How can an antibody grip a surface that is both charged and greasy? This site on the TfoX N-terminal domain-containing protein from Paracoccaceae mixes arginines and lysines, which need polar partners, with methionines, phenylalanines and leucine, which favor burial.

Target sequence: MAWDEAVAQRIRTALGPLAAETVERKMFGGLCFLLRGHMLGGASGAGMGGGALLRVGPEGEAEALALPGVAPMILRGRPMRGFVKLSPQAAADPGTLPRLVALAAAFTAALPPK

Starting antibody Fv: VH: QVQLQESGPGLVKPSETLSLTCTVSGGSIDISSNDWGWIRQPPGKGLEWIGSIAAGGTTYYNPSLKSRVTISVDTSKNQFSLKMNSMTAADTAVYYCARGKDSDDPEEELILFFAFGYWGQGTLVTVSS VL: QSALTQPPSVSGAPGQRVAISCTGSSANFFDDNFVHWYQQLPRTAPKLLIYGDDTRPSGVPDRFSGSQSGTSASLVITGLQPEDEADYFCQSGDYSDNDVVFGTGTKVTVL

Predicted structure:
């Protein structure tokens, strides 16, 4: 298994009832959650350093980056606006992961469906 | 709309160096944002990736060709180039330059890695004594 | 270099469904790598048809669809049209491995 299933389960738990509205898809050796066709985030594969990736949106980014173990998502040398990467430690932290999943869910639910 | 055009010699002697240039119009080369690649197709055969300048500026090469290939960019001329040393008859092919697909949707950038959305028309290079 | 394996040819009558497989080098290849698909009409450059396993660029008809199951990927054409007669190539999209690989190619013939 290329991702930590415990992280995937923490994301499902943090999503609560909304988890039933997501589609889970294997991507990049990890597990991605899509809400109405939009990437919400996921459990990152070992090849991507493990932990989690979350789309908190541009307005949620500053709050997310203030937390320990949360960094910008870097894609080929440049930051991806509105995406953050959680270290494995941050993804296991009950004060971090559920809070950032809530931001990601709120942002993603506000987008027009694909 | 972005357009790509290959230019260079159509005939190369064995052991010589191939030099091809891709001229970009309808947009500018932005190595921070897009992939820029070279792909070839021997007559009647499939596609073979030669190498790319990936977004962010790093250049990657097909491991089987890496020892004799150089890809470079000249942003002032809006061009990127292929140099391939020690050509043999096996290198006879149509050579294409290409650019990665872009999207206005930031989440699609995650799935567009090495998806070539823009291609030149191709130029046949024959290696003959 | 290792190529992704495709059947050399498939055929169908107009209106029929054809499927093209693309097999990776390992049982979980497409769990780690996206597949992209290209259509190459005779004597033309390839055209991106599907990216990220299953996404159609603007302008590609919805009768083209893609999927993957770890070991293999598939391009399906429903409602086959005469203009679909072309070569089709899969390609891996591994952003972390730096090793872009095309499939062996499949000729689609419309009967």

All structures and binding outcomes here were computed, and none was measured in an assay. Binder residues are marked HC (heavy chain) or LC (light chain) and numbered sequentially along each chain; unmarked residues are the target's. Each variant was built on, and compared with, the working design, the best one so far.

## HC L110M

Let's talk about HC L110M, in CDR-H3. The starting design had no reliable pose, so HC Leu110 had no assignable contacts. The swap helped predicted binding and was kept. The methionine nestled against Phe28, Met39, Leu75 and Phe83, its flexible, unbranched chain probably suiting this hydrophobic hollow.

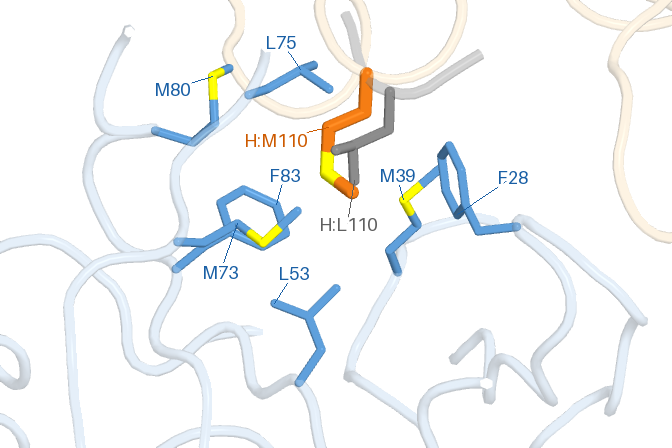
HC L110M near Phe28, Met39, Leu75 and Phe83, with the old side chain gray, the new one orange and target residues blue. These views use one predicted model apiece and draw its polar contacts as dashes; the text counts only contacts that most of the models share.

## HC E107V

HC Glu107 formed salt bridges with Arg55 and Lys114, hydrogen-bonded to His38 and the Met39 backbone, and leaned on both His38 and Met39. The HC E107V variant lost much of its predicted affinity and had no credible pose. Valine offers neither charge nor side-chain hydrogen bonds, which likely left this polar cluster unsatisfied.

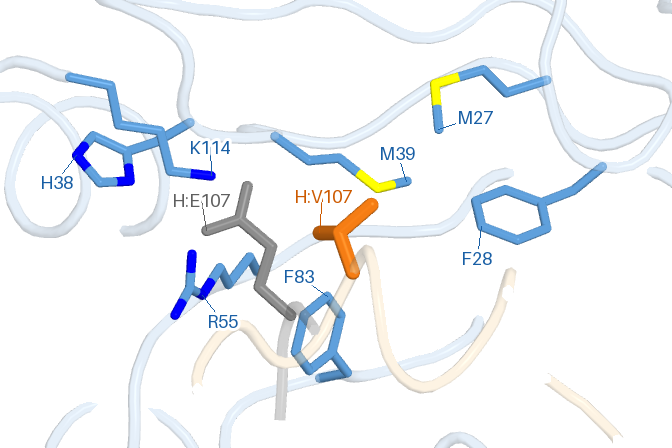
HC E107V beside His38, Met39, Arg55 and Lys114.

## HC S32D

HC Ser32, in CDR-H1, only grazed Arg78. With HC S32D, the modelled association seemed to hold, and the working design stayed unchanged. The aspartate made a backbone hydrogen bond to Arg78 but no salt bridge, so its charge apparently went unused.

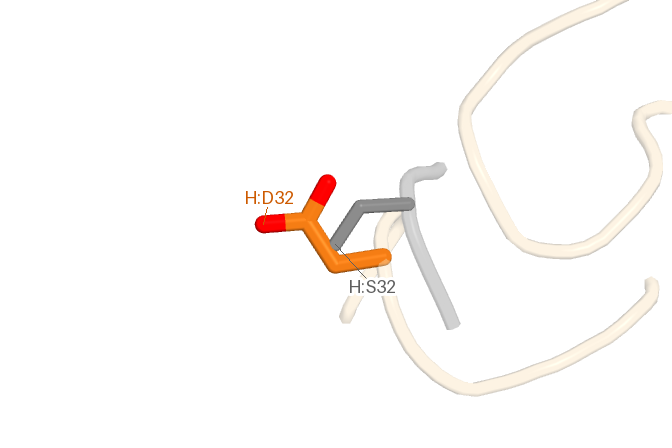
HC S32D, with no target residue near enough to draw.

## HC E108Q

HC Glu108 had no lasting contact with the target. The HC E108Q variant's affinity was estimated to be lower than the working design's, and its pose became uncertain. Contacts do not explain this, though long-range attraction to the basic site may have weakened.

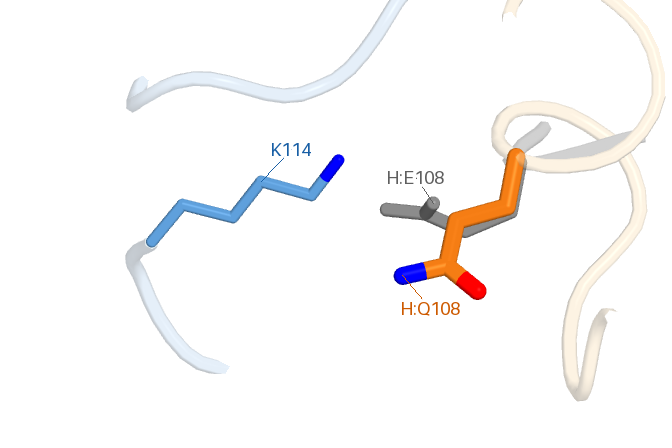
HC E108Q near Lys114.

## LC D32I

LC Asp32, in CDR-L1, hydrogen-bonded to the Gly29 backbone. The LC D32I variant, modelled in complex, was seemingly a stronger binder and became the working design. The isoleucine merely brushed Phe28 and Gly29, but LC Asp31 gained a backbone-to-backbone hydrogen bond with Phe28, suggesting that the two loops had settled together better.

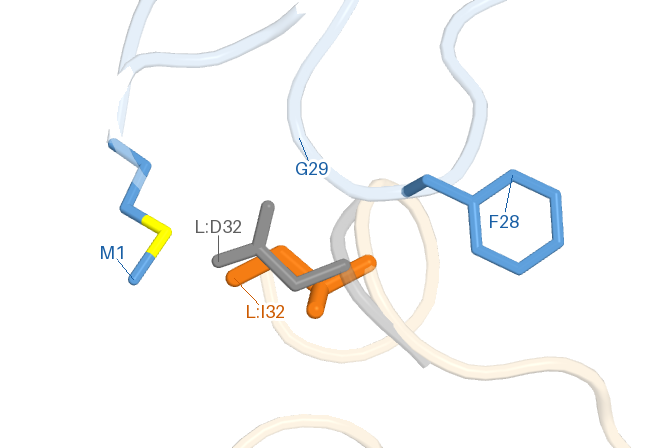
LC D32I beside Phe28 and Gly29.

## HC M110Y

Consider HC M110Y, where the methionine rested on Phe28, Leu75 and Phe83. It badly hurt predicted binding, and no dependable pose remained. A rigid ring with a polar tip probably fitted poorly in a hollow that preferred methionine even to leucine.

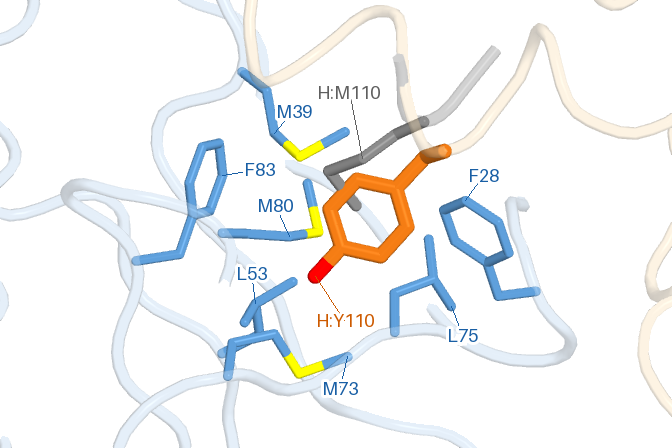
HC M110Y among Phe28, Met39, Leu75 and Phe83.

## HC E109L and HC F113L

HC Glu109 formed a salt bridge with Arg78, and HC Phe113 lay against Arg76. The variant with HC E109L and HC F113L gained predicted affinity, and both swaps were carried forward.

HC Leu109 packed against Arg78 and Met80, and HC Leu113 against Leu75 and Arg76. HC Pro106 also reached Met80, while new hydrogen bonds joined LC Asn98 to Arg76 and the LC Ile32 backbone to that of Phe28. Better packing may have outweighed the lost salt bridge, but this variant could not separate the swaps.

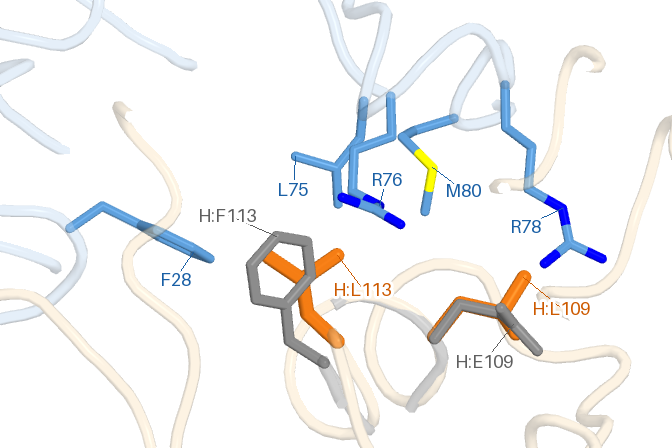
HC E109L and HC F113L near Leu75, Arg76, Arg78 and Met80.

## HC F114V and LC D31Y

HC Phe114 pressed on Arg76, while LC Asp31 formed a salt bridge with Lys26 and backbone hydrogen bonds with Met27, Phe28 and Gly29. With HC F114V and LC D31Y, the modelled association seemed to deteriorate sharply.

The valine still met Arg76, and the tyrosine touched Met1 and Lys26. However, the salt bridge and Met27 bond vanished, as did the hydrogen bonds from LC Ile32 and LC Asn98. Either swap could have been responsible.

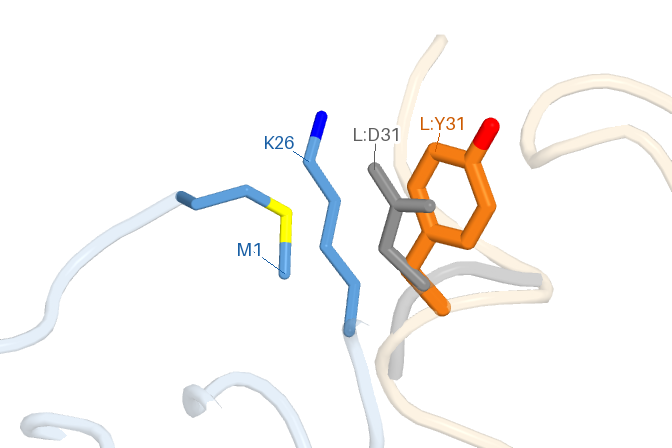
LC D31Y beside Met1 and Lys26.

## HC E107V on the updated design

HC Glu107 still engaged His38, Met39, Arg55 and Lys114 when HC E107V came up again. The variant's affinity was estimated to be far below the working design's. This time a pose survived, with valine against Met39 and Phe83, but that packing apparently could not replace the polar network.

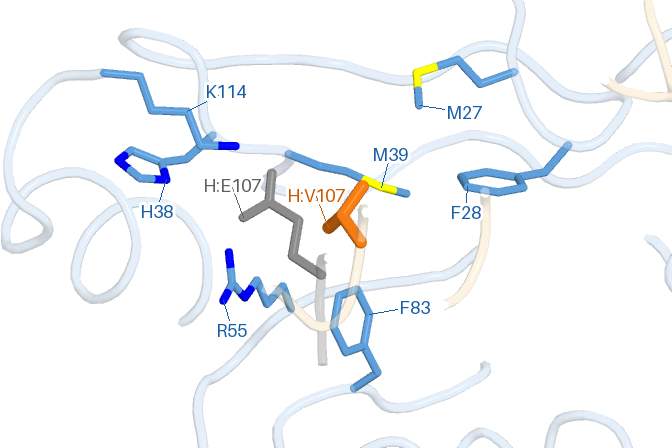
HC E107V near His38, Met39, Arg55 and Phe83.

## LC D53Q

LC Asp53, in CDR-L2, formed a salt bridge with Arg25. The modelled LC D53Q variant was seemingly no different as a binder and was not adopted. Glutamine scarcely reached Arg25, suggesting that the bridge contributed little, as is common when water competes for the charges.

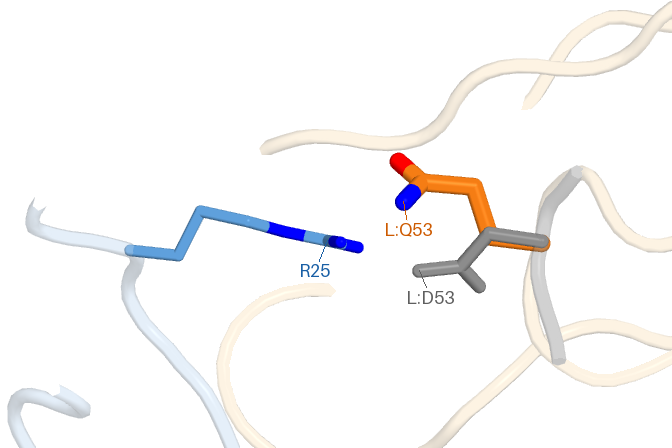
LC D53Q beside Arg25.

## HC L113G

Let's look at HC L113G, which removed a side chain resting on Leu75 and Arg76. It hardly changed predicted binding, and the leucine stayed. Glycine only skimmed Arg76, and some neighboring contacts were lost, but new packing elsewhere, including HC Ala55 on Arg78 and HC Ile111 on Met39, may have compensated.

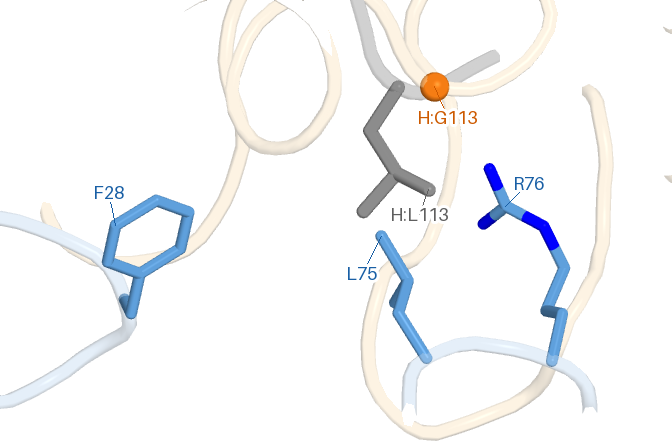
HC L113G near Leu75 and Arg76.

## LC Y95F

LC Tyr95, in CDR-L3, sat against Phe28 and Met48. The LC Y95F variant gained predicted affinity and became the working design. Phenylalanine kept both contacts and added Leu75, so shedding the hydroxyl probably let the ring sit more comfortably among nonpolar neighbors.

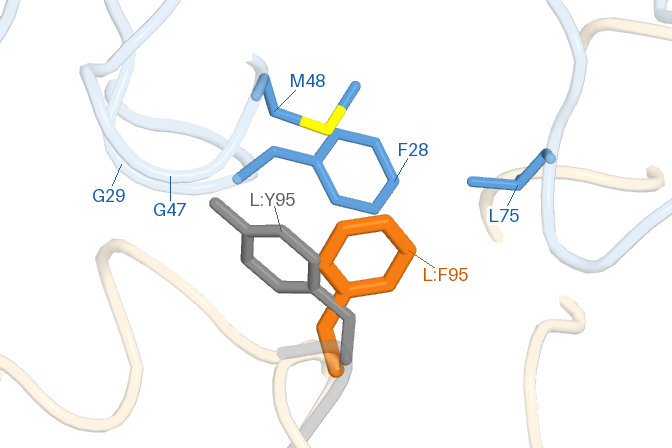
LC Y95F among Phe28, Met48 and Leu75.

## HC E107G

HC Glu107 retained its bonds to His38, Met39, Arg55 and Lys114. With HC E107G, the modelled association seemed to deteriorate severely, leaving no trustworthy pose. Since glycine and valine both fared badly, the missing carboxylate was the likeliest cause.

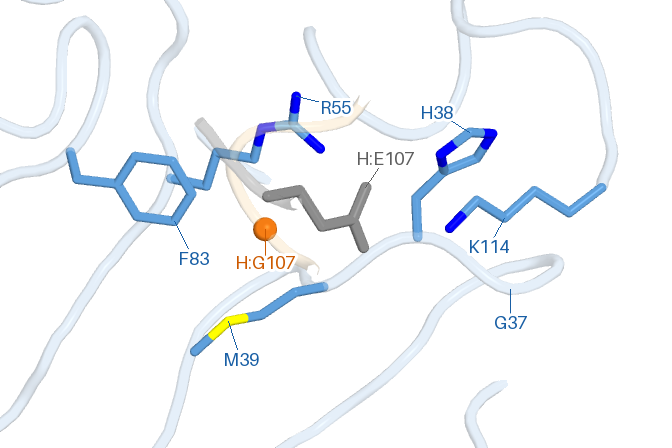
HC E107G near His38, Met39, Arg55 and Lys114.

## HC L113F

HC L113F restored the original residue where leucine touched Leu75 and Arg76. The variant's affinity was estimated to be much lower than the working design's. The ring contacted only Arg76, HC Met110 lost Met73, and LC Ile32 lost its backbone bond to Phe28. Because glycine had been tolerated, excess bulk was a likelier explanation than the loss of leucine's contacts.

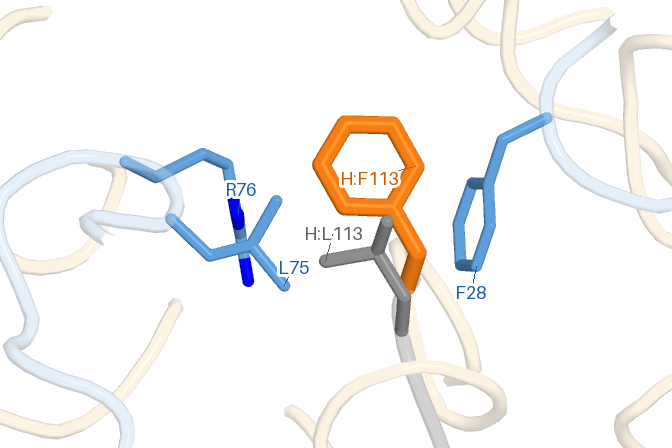
HC L113F near Phe28, Leu75 and Arg76.

## HC S33K

HC Ser33 hydrogen-bonded to Arg78 through its backbone. In the modelled complex, the HC S33K variant seemed neither stronger nor weaker, and it was set aside. Lysine kept the same bond, which presumably depended little on the side chain.

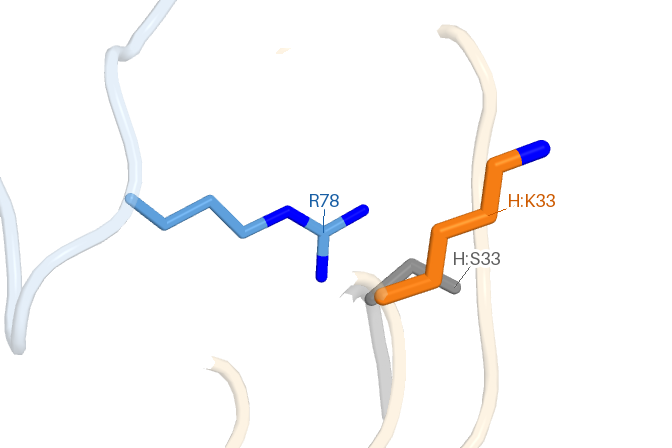
HC S33K beside Arg78.

## HC S32G

Now take HC S32G, at the serine that lightly touched Arg78. It left predicted binding about the same and was not kept. Glycine made equally faint contact; as with aspartate, the side chain appeared to matter little.

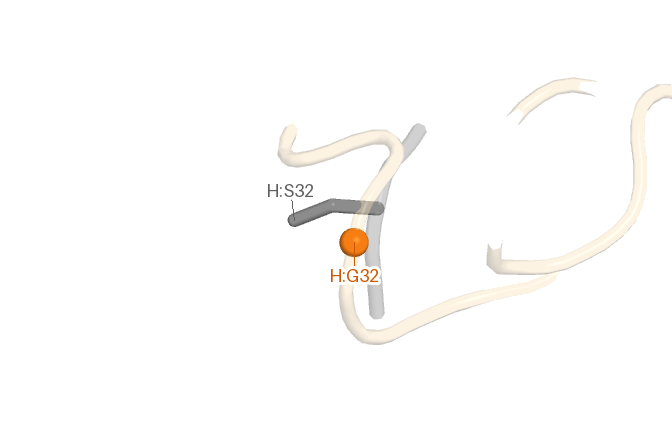
HC S32G, with no target residue within drawing range.

## LC N98F

LC Asn98 hydrogen-bonded to Arg76 and lay against it. The LC N98F variant lost a great deal of predicted affinity. The ring still touched Arg76, but the hydrogen bond disappeared, along with the backbone bonds from LC Asp31 and LC Ile32 to Phe28. The bulkier residue may have displaced the neighboring loop.

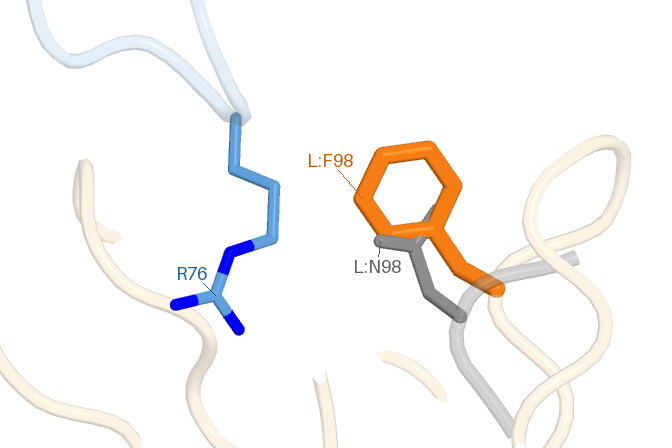
LC N98F beside Arg76.

## What this target wants

The best design combined HC E109L, HC L110M, HC F113L, LC D32I and LC Y95F. It had a confidently modelled interface and was predicted to bind far better than the start.

Final sequence: VH: QVQLQESGPGLVKPSETLSLTCTVSGGSIDISSNDWGWIRQPPGKGLEWIGSIAAGGTTYYNPSLKSRVTISVDTSKNQFSLKMNSMTAADTAVYYCARGKDSDDPEELMILLFAFGYWGQGTLVTVSS VL: QSALTQPPSVSGAPGQRVAISCTGSSANFFDINFVHWYQQLPRTAPKLLIYGDDTRPSGVPDRFSGSQSGTSASLVITGLQPEDEADYFCQSGDFSDNDVVFGTGTKVTVL

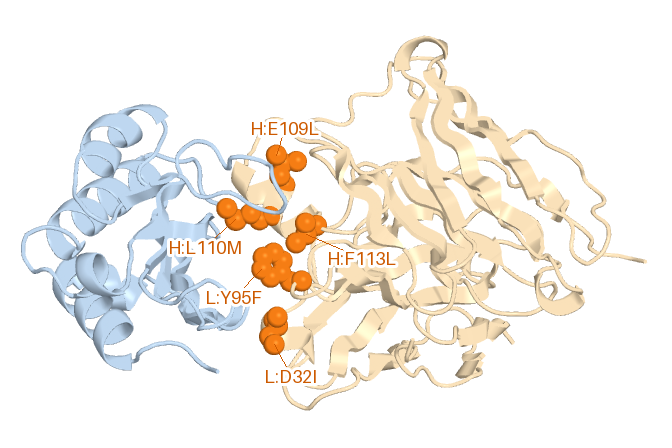
The final complex, with the target pale blue, the binder pale orange and changed side chains as orange spheres.

The predictions favored a well-fitted hydrophobic center: flexible methionine at HC 110 among Phe28, Met39 and Phe83, and phenylalanine at LC 95 against Phe28, Met48 and Leu75. Leucines at HC 109 and HC 113 were favored as a pair, although glycine also served at HC 113.

Around that center, they favored specific polar partners, above all HC Glu107 for His38, Arg55 and Lys114, and LC Asn98 for Arg76. They also favored keeping HC Glu108, and LC Ile32 with its loop backbone paired to Phe28 and Gly29. LC Asp31 and HC Phe114 were only changed together, so both are safest retained. HC Asp35, HC Asp102 and HC Asp105 formed salt bridges with Arg76, Arg78 and Arg55 respectively, but went untested.

HC 32, HC 33 and LC 53 tolerated the swaps tried. What the predictions disfavored was stripping the acid from HC 107, or placing aromatic rings at HC 110, HC 113 or LC 98.